Redesigning a nanobody against a BolA family regulator

The target is a BolA family transcriptional regulator from Alphaproteobacteria: MTVKKNIEKKLNNQLQPTLLEVIDESALHAGHAHSRPEGETHFRVRVASSAFNDISRIAAHRMVHDIIKDELSGPIHALSLETIKP

The binder starts as this nanobody, numbered sequentially along its chain: QVQLVESGGGLVQAGGSLRLSCAASGNIDNIESMGWYRQTPGSQRELVATIKVIGGSFAGNTNYVDSVKGRFTISGDNAKNTVYLQMSSLKPEDTAVYYCNLDLKIEGMPSKYSYWGQGTQVTVSS

Computed backbone of the complex, before any changes:
């Protein structure tokens, strides 16, 4: 199972989001692969969930980090994240 | 808090040109990058072009999706905190809502705050 699919599964299960976009940006930058990590290493995530209500933006980021910490400690080198209160 | 204001979209004939603008304001001292994405109904947002910020300047690396290379150019104006997308040789396939994106570094965190504009429609007629 790909890193992208693992992230999607974990976020869907834990946050039950009303919006979830997980974009692997590594392949879109392949033209300059000599100067950047290979594979599924760069992700852009937009996630809307009521789980983010009544908490700070940084707390929402930490919540996402905790959910996908295996991927963040392993293959992921860059994560651009938008947490959205529905 | 960061605010992004896009402008410059509209209707244009195939082969024509448009310039999109995105002005950034608010707490933007830690910008890592800015860029343009586009989206059609039923799809995720697609990267179009990005530019990295180095030393507070839009002088870093640029990246483009292959389908726009040679036709689109991303640039920035440091004095106005504004990025531009110069779009030339436009095709009907370029029709989409174009979104400005800004990534801010977060001290001590592996992720970045990602901010988005409300989007501007570009429609390319045949």
């Amino acid at each position: 199972m790909t890193v992208k699919k693992n992230i999607e599964k974990k976020l869907n299960n834990q946050l039950q989001p009303t919006l979830l976009e997980v974009i692997d940006e590594s392949a879109l930058h392949a033209g300059h692969a000599h100067s950047r990590p290979e594979g599924e290493t760069h992700f852009r995530v937009r996630v809307a969930s009521s789980a983010f209500n009544d908490i700070s933006r940084i707390a929402a980021h930490r919540m996402v980090h905790d959910i996908i910490k295996d991927e963040l400690s392993g293959p992921i080198h860059a994560l651009s994240l938008e947490t959205i209160k529905p | 808090q960061v605010q992004l204001v896009e402008s410059g979209g509209g209707l244009v004939q195939a082969g024509g040109s448009l310039r999109l603008s995105c002005a950034a304001s608010g707490n933007i001292d830690n910008i890592e990058s800015m860029g343009w994405y586009r989206q059609t109904p039923g799809s995720q947002r697609e990267l179009v072009a990005t530019i990295k910020v180095i030393g507070g300047s839009f002088a870093g690396n640029t990246n483009y999706v292959d389908s726009v290379k040679g036709r689109f150019t991303i640039s920035g104006d440091n004095a106005k905190n504004t990025v531009y997308l110069q779009m030339s040789s436009l095709k009907p396939e370029d029709t989409a809502v174009y979104y400005c994106n800004l990534d801010l570094k977060i001290e001590g965190m592996p992720s970045k705050y990602s901010y988005w504009g409300q989007g501007t429609q570009v429609t390319v007629s045949s």

Every structure and effect on binding here is a computed prediction, at best a reasonable guess, and none has been measured.

Would the S111N variant be a stronger or a weaker candidate for binding the target? Far weaker, the prediction suggests. Ser111, in the binder's CDR3 loop, hydrogen bonds to the target's helical His61 and His65 and rests against its Leu79. With asparagine, no reliable bound arrangement emerges. Asparagine can also hydrogen bond, so its extra bulk is the likelier problem. The starting design remains the running best.

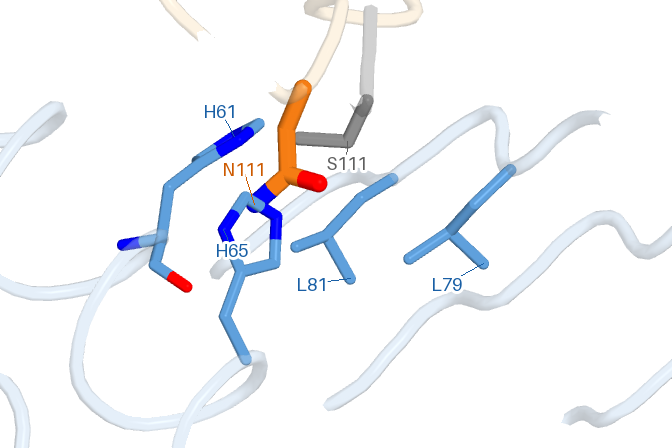
S111N laid onto the earlier pose near target His61, His65 and Leu79, with the old side chain gray, the new one orange and target residues blue. Here and below, any dashes link polar atoms that lie close in one sampled model; some don't hold up in repeat predictions, and the text doesn't count them.

Is the S114F variant worth pursuing for binding? No, it is predicted to bind far worse. The binder's Ser114, also in CDR3, pairs backbone to backbone with the target's strand at Leu81 and hydrogen bonds to its Arg44. The variant finds no convincing placement. Phenylalanine lacks the hydroxyl, and its ring probably crowds the paired strands.

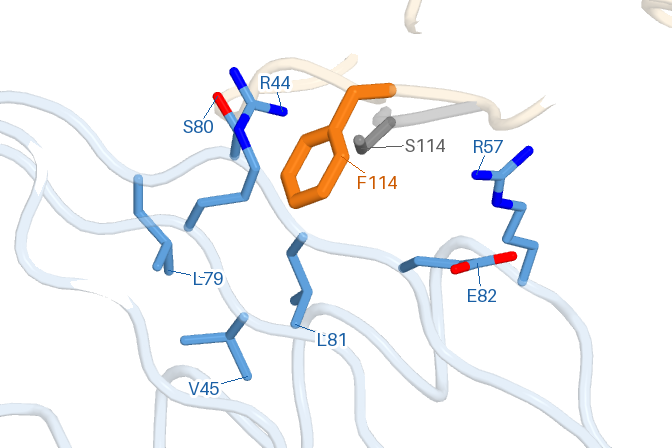
S114F laid onto the earlier pose near target Arg44, Ser80, Leu81 and Glu82.

How do N101T, D103S and S111N together affect recognition of the target? Predicted recognition suffers badly. In CDR3, Asn101 hydrogen bonds to the target's Arg44, and Asp103 forms a salt bridge with that same arginine. The variant gives up this charge pairing and has no dependable pose. But S111N is very damaging alone, so we cannot judge the other two replacements.

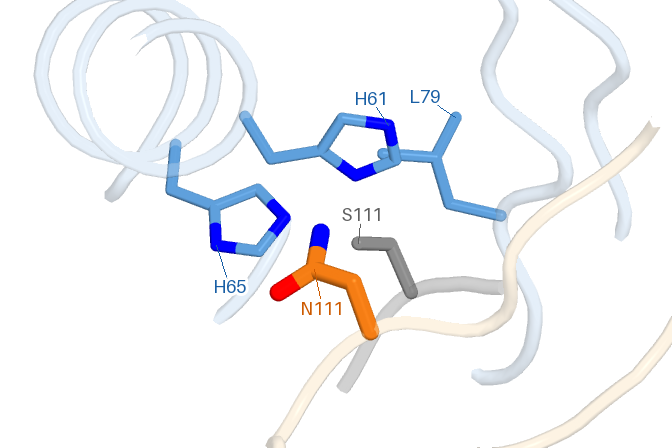
S111N laid onto the earlier pose beside target His61, His65 and Leu79.

Could P110S cost the binder some of its grip? No, the predicted grip stays about as before. Pro110 in CDR3 leans on the target's His65, whereas serine makes no lasting contact. Elsewhere, the binder's Ile106 gains a contact with target His61, while its Met109 loses target Ile58 and its Ser114 loses a backbone hydrogen bond to target Arg57. The proline ring seems dispensable, but serine offers no advantage and is not kept.

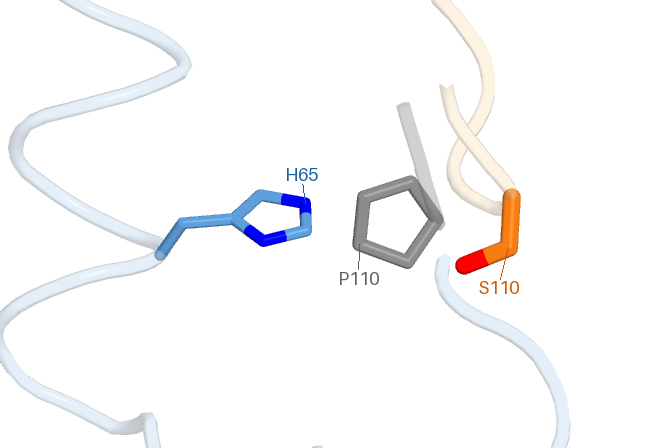
P110S beside target His65.

Would Y113L make a stronger or a weaker candidate? Neither; it is predicted to be equivalent. The binder's Tyr113, in CDR3, lies against Arg57 and His61 on the target's helix, and leucine touches the same residues, although binder Met109 slips off target Ile58. A nonpolar side chain apparently serves here without an aromatic ring or hydroxyl. The running best is unchanged.

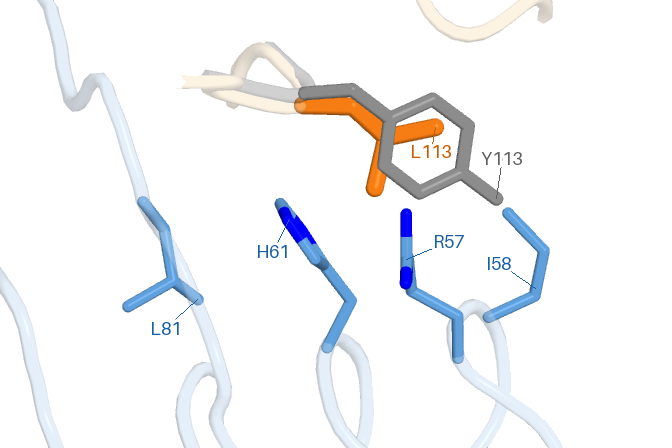
Y113L among target Arg57, Ile58, His61 and Leu81.

Is Y113M worth pursuing? Yes, it is predicted to bind better. Methionine keeps the contacts with the target's Arg57 and His61 and also reaches its Ile58. A flexible, unbranched chain may follow this helical surface better than tyrosine or leucine can. Binder Ile106 also gains target His61, while Met109 loses target Ile58 and Tyr115 loses its hydrogen bond to target Arg57. This design becomes the running best.

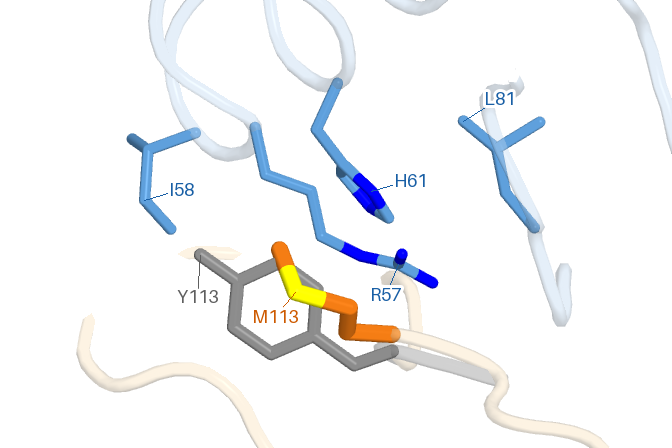
Y113M among target Arg57, Ile58, His61 and Leu81.

What do M109T, S111T and S114W do to recognition? It falls sharply in the prediction. In the running best, CDR3's Met109 stretches across the target's His61, Arg62 and His65, and threonine is probably too short to do so. The other replacements enlarge two closely fitted serines. No credible complex results, and any of the three could be responsible.

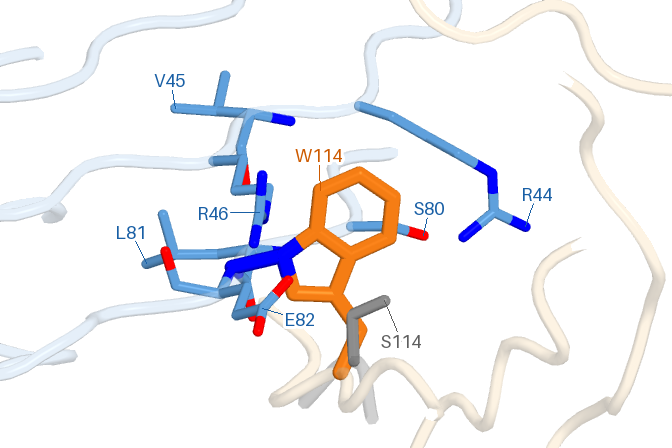
S114W near target Arg44, Arg46, Ser80, Leu81 and Glu82.

Could S111A loosen the binder's grip? No, the predicted grip tightens. The binder's serine hydrogen bonds to the target's His61 and His65, whereas alanine is left with a backbone hydrogen bond to His61. Binder Ile106 also loses its contact with that histidine, so the contacts alone do not explain the gain. Considering asparagine's result, small size may matter more here than a hydroxyl, which must shed water to be buried. Ala111 joins Met113 in the running best.

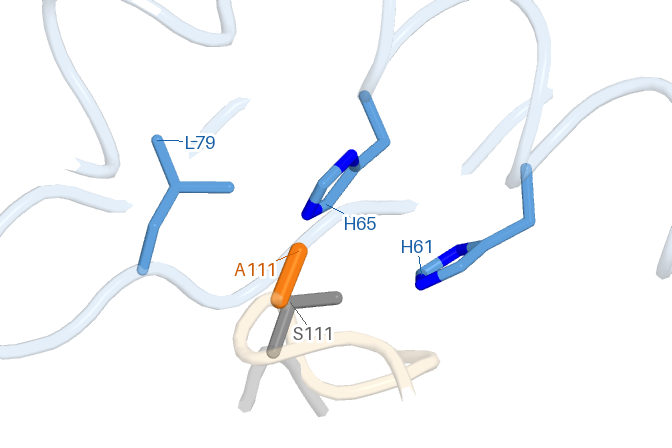
S111A beside target His61, His65 and Leu79.

Would A111L, M113F and S114K together give a stronger or a weaker candidate? A much weaker one, by prediction. Leucine enlarges the small residue by the target's His61, phenylalanine puts a rigid ring where methionine meets its Ile58, and lysine brings positive charge toward its Arg44. The binder no longer settles into a trustworthy pose. Crowding and repulsion are plausible causes, but this design cannot separate them.

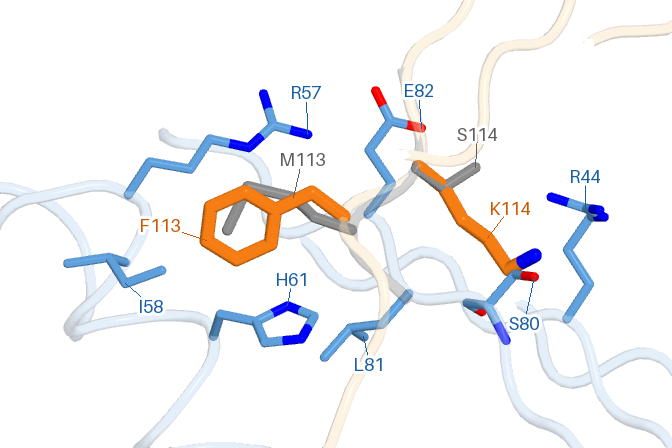
S114K and M113F laid onto the earlier pose near target Arg44, Arg57, Ile58, His61 and Leu81.

Is the combination of M109T, M113S and Y115D worth pursuing? No, predicted binding is far worse. The binder's Met109 and Met113 cover the target's helix around Ile58 and His61, and Tyr115, at the end of CDR3, rests on its Arg57. Aspartate might in principle attract that arginine, yet no clear binding mode appears. Exchanging all three for short polar residues probably removes too much packing surface.

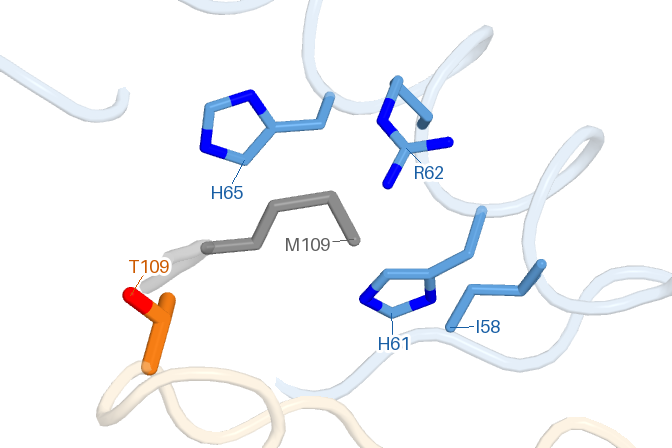
M109T laid onto the earlier pose near target Ile58, His61, Arg62 and His65.

How is recognition affected by D103G, K112P and Y115L? The modelled recognition deteriorates greatly. Glycine cannot supply Asp103's salt bridge to the target's Arg44, and leucine offers less surface to its Arg57. CDR3's Lys112 pairs through its backbone with target Leu79 and Leu81, and proline lacks the amide hydrogen that such pairing uses. The pose becomes unreliable, though no single replacement can be blamed.

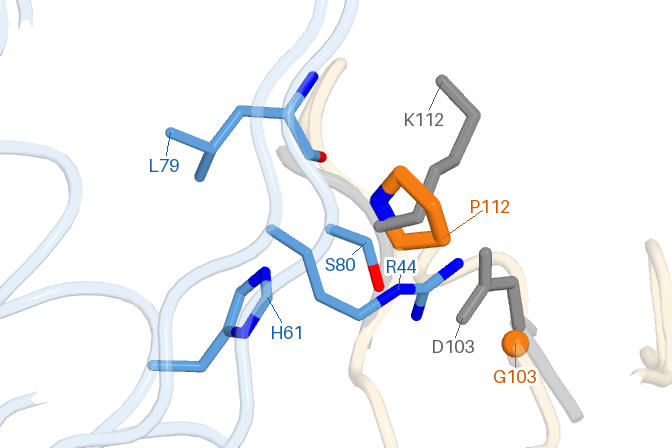
K112P and D103G near target Arg44, His61, Leu79 and Ser80.

Could G55R, P110K and Y115W together cost some grip? No, the grip is predicted to tighten. Where the binder's Pro110 only leaned on the target's His65, Lys110 makes a backbone hydrogen bond to it, lies against His77, and hydrogen bonds to the target's backbone at Leu72 and Ile76. Carbonyl oxygens where a helix gives way to a loop are natural partners for lysine's amino group. Trp115 rests on target Arg57 as tyrosine did, and position 55, in CDR2, has no steady contact before or after. Lysine is the most visible explanation, but it is not tested alone. All three enter the running best.

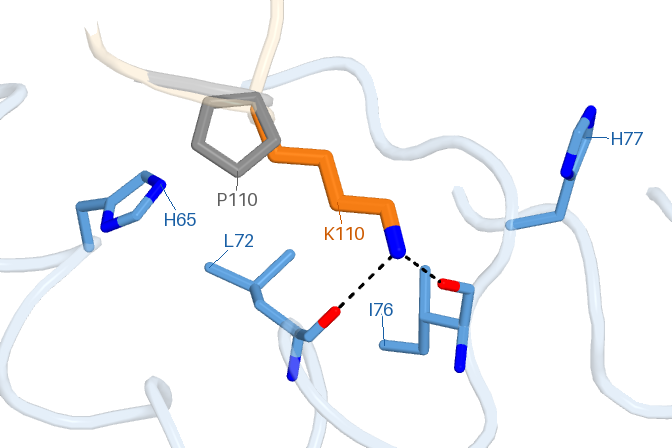
P110K among target His65, Leu72, Ile76 and His77.

Would D103E, A111L and S114G yield a stronger or a weaker candidate? Far weaker, according to the prediction. Glutamate keeps the charge facing the target's Arg44 but lengthens the reach, leucine adds bulk beside its His61, and glycine removes a hydroxyl while making the pairing with its Leu81 more flexible. No well-defined complex emerges, and again the causes are entangled.

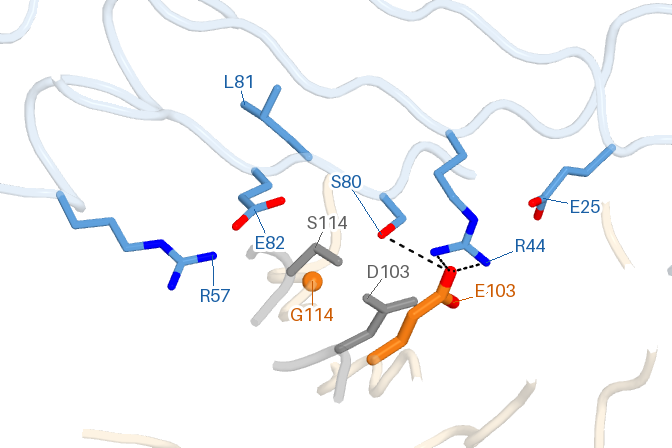
S114G and D103E near target Glu25, Arg44, Ser80 and Leu81.

Is I106V worth pursuing? Not for binding, which is predicted to be about unchanged. CDR3's Ile106 sits against the target's Ile58, while the shorter valine only grazes Ile58 and His61. Binder Met109 loses target Ile58, and framework Tyr37 stops packing against target Glu25. These contacts seem to contribute little, and the running best keeps isoleucine.

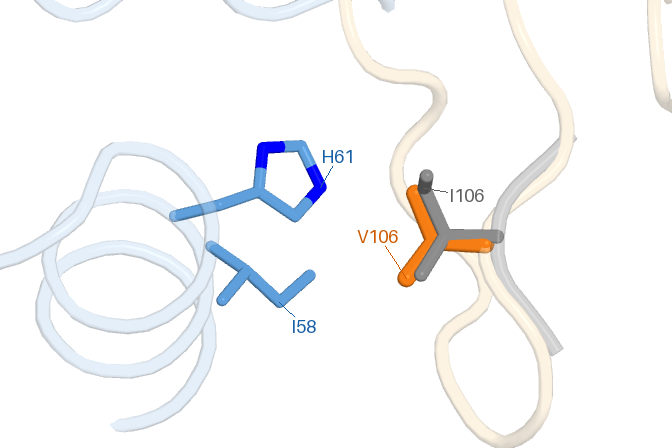
I106V beside target Ile58 and His61.

What does K112Y do to recognition? In the prediction it looks essentially the same. Like lysine, the binder's tyrosine pairs through its backbone with the target's Leu79 and Leu81. When the main chain makes the contact, quite different side chains can evidently serve. Lys112 stays.

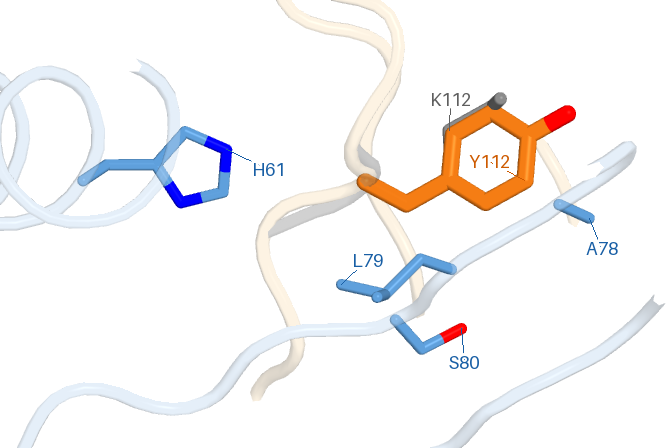
K112Y near target His61, Ala78, Leu79 and Ser80.

Could I106R cost the binder some grip? Yes, the predicted grip loosens. Arginine still touches the target's Ile58, and framework Trp116 gains a contact with target Arg46, but binder Met109 loses Ile58. Since valine gives up that same contact harmlessly, charge is the likelier cause: this patch is nonpolar, on a helix already carrying Arg57 and Arg62. The replacement is dropped.

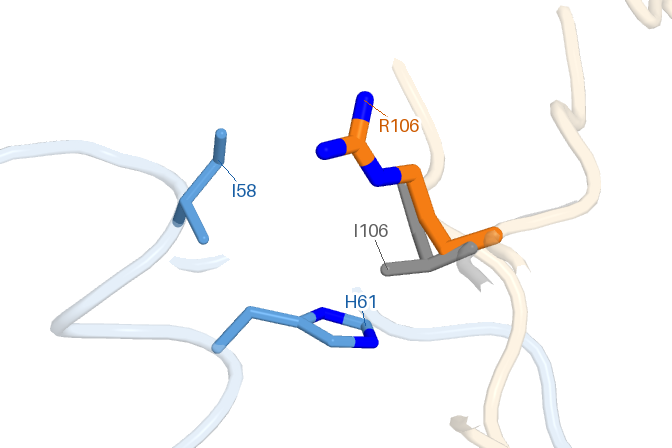
I106R beside target Ile58 and His61.

The best design overall carries G55R, P110K, S111A, Y113M and Y115W. It is predicted to bind far better than the start, although its modelled interface is only moderately certain.

Its sequence is: QVQLVESGGGLVQAGGSLRLSCAASGNIDNIESMGWYRQTPGSQRELVATIKVIRGSFAGNTNYVDSVKGRFTISGDNAKNTVYLQMSSLKPEDTAVYYCNLDLKIEGMKAKMSWWGQGTQVTVSS

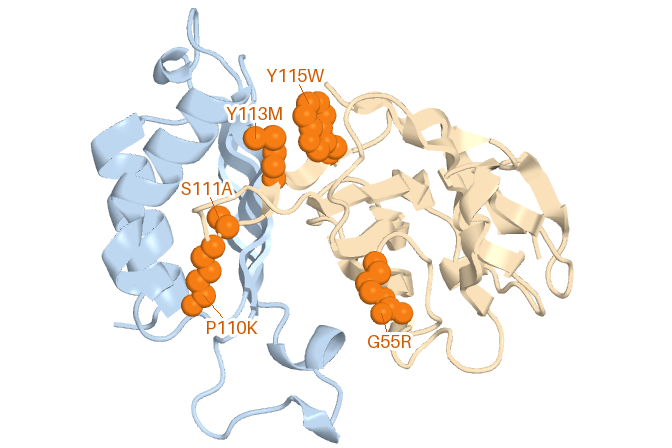
The final complex, with the target pale blue, the binder pale orange and the side chains that differ from the start as orange spheres.

So what does this target want from a binder? The predictions favor a CDR3 that pairs with the target's strand at Leu79 and Leu81, through the backbone of binder positions 112 and 114. Lysine or tyrosine serves at 112, while the snug sites suit alanine at 111 and serine at 114. Every preferred design meets the target's Arg44 with binder Asn101, Asp103 and Tyr37, though their individual worth is untested.

Along the target's helix from Arg57 to His65, the predictions favor nonpolar cover: methionine at binder position 113, isoleucine or valine at 106, and, on less direct evidence, methionine at 109 and an aromatic ring at 115. Lysine at 110, reaching the target's backbone at Leu72 and Ile76, looks promising. They argue against added bulk at 111 or 114 and arginine at 106, and, judging only from combined replacements, against proline at 112, losing Asp103, or trading the helix-facing residues for short polar ones.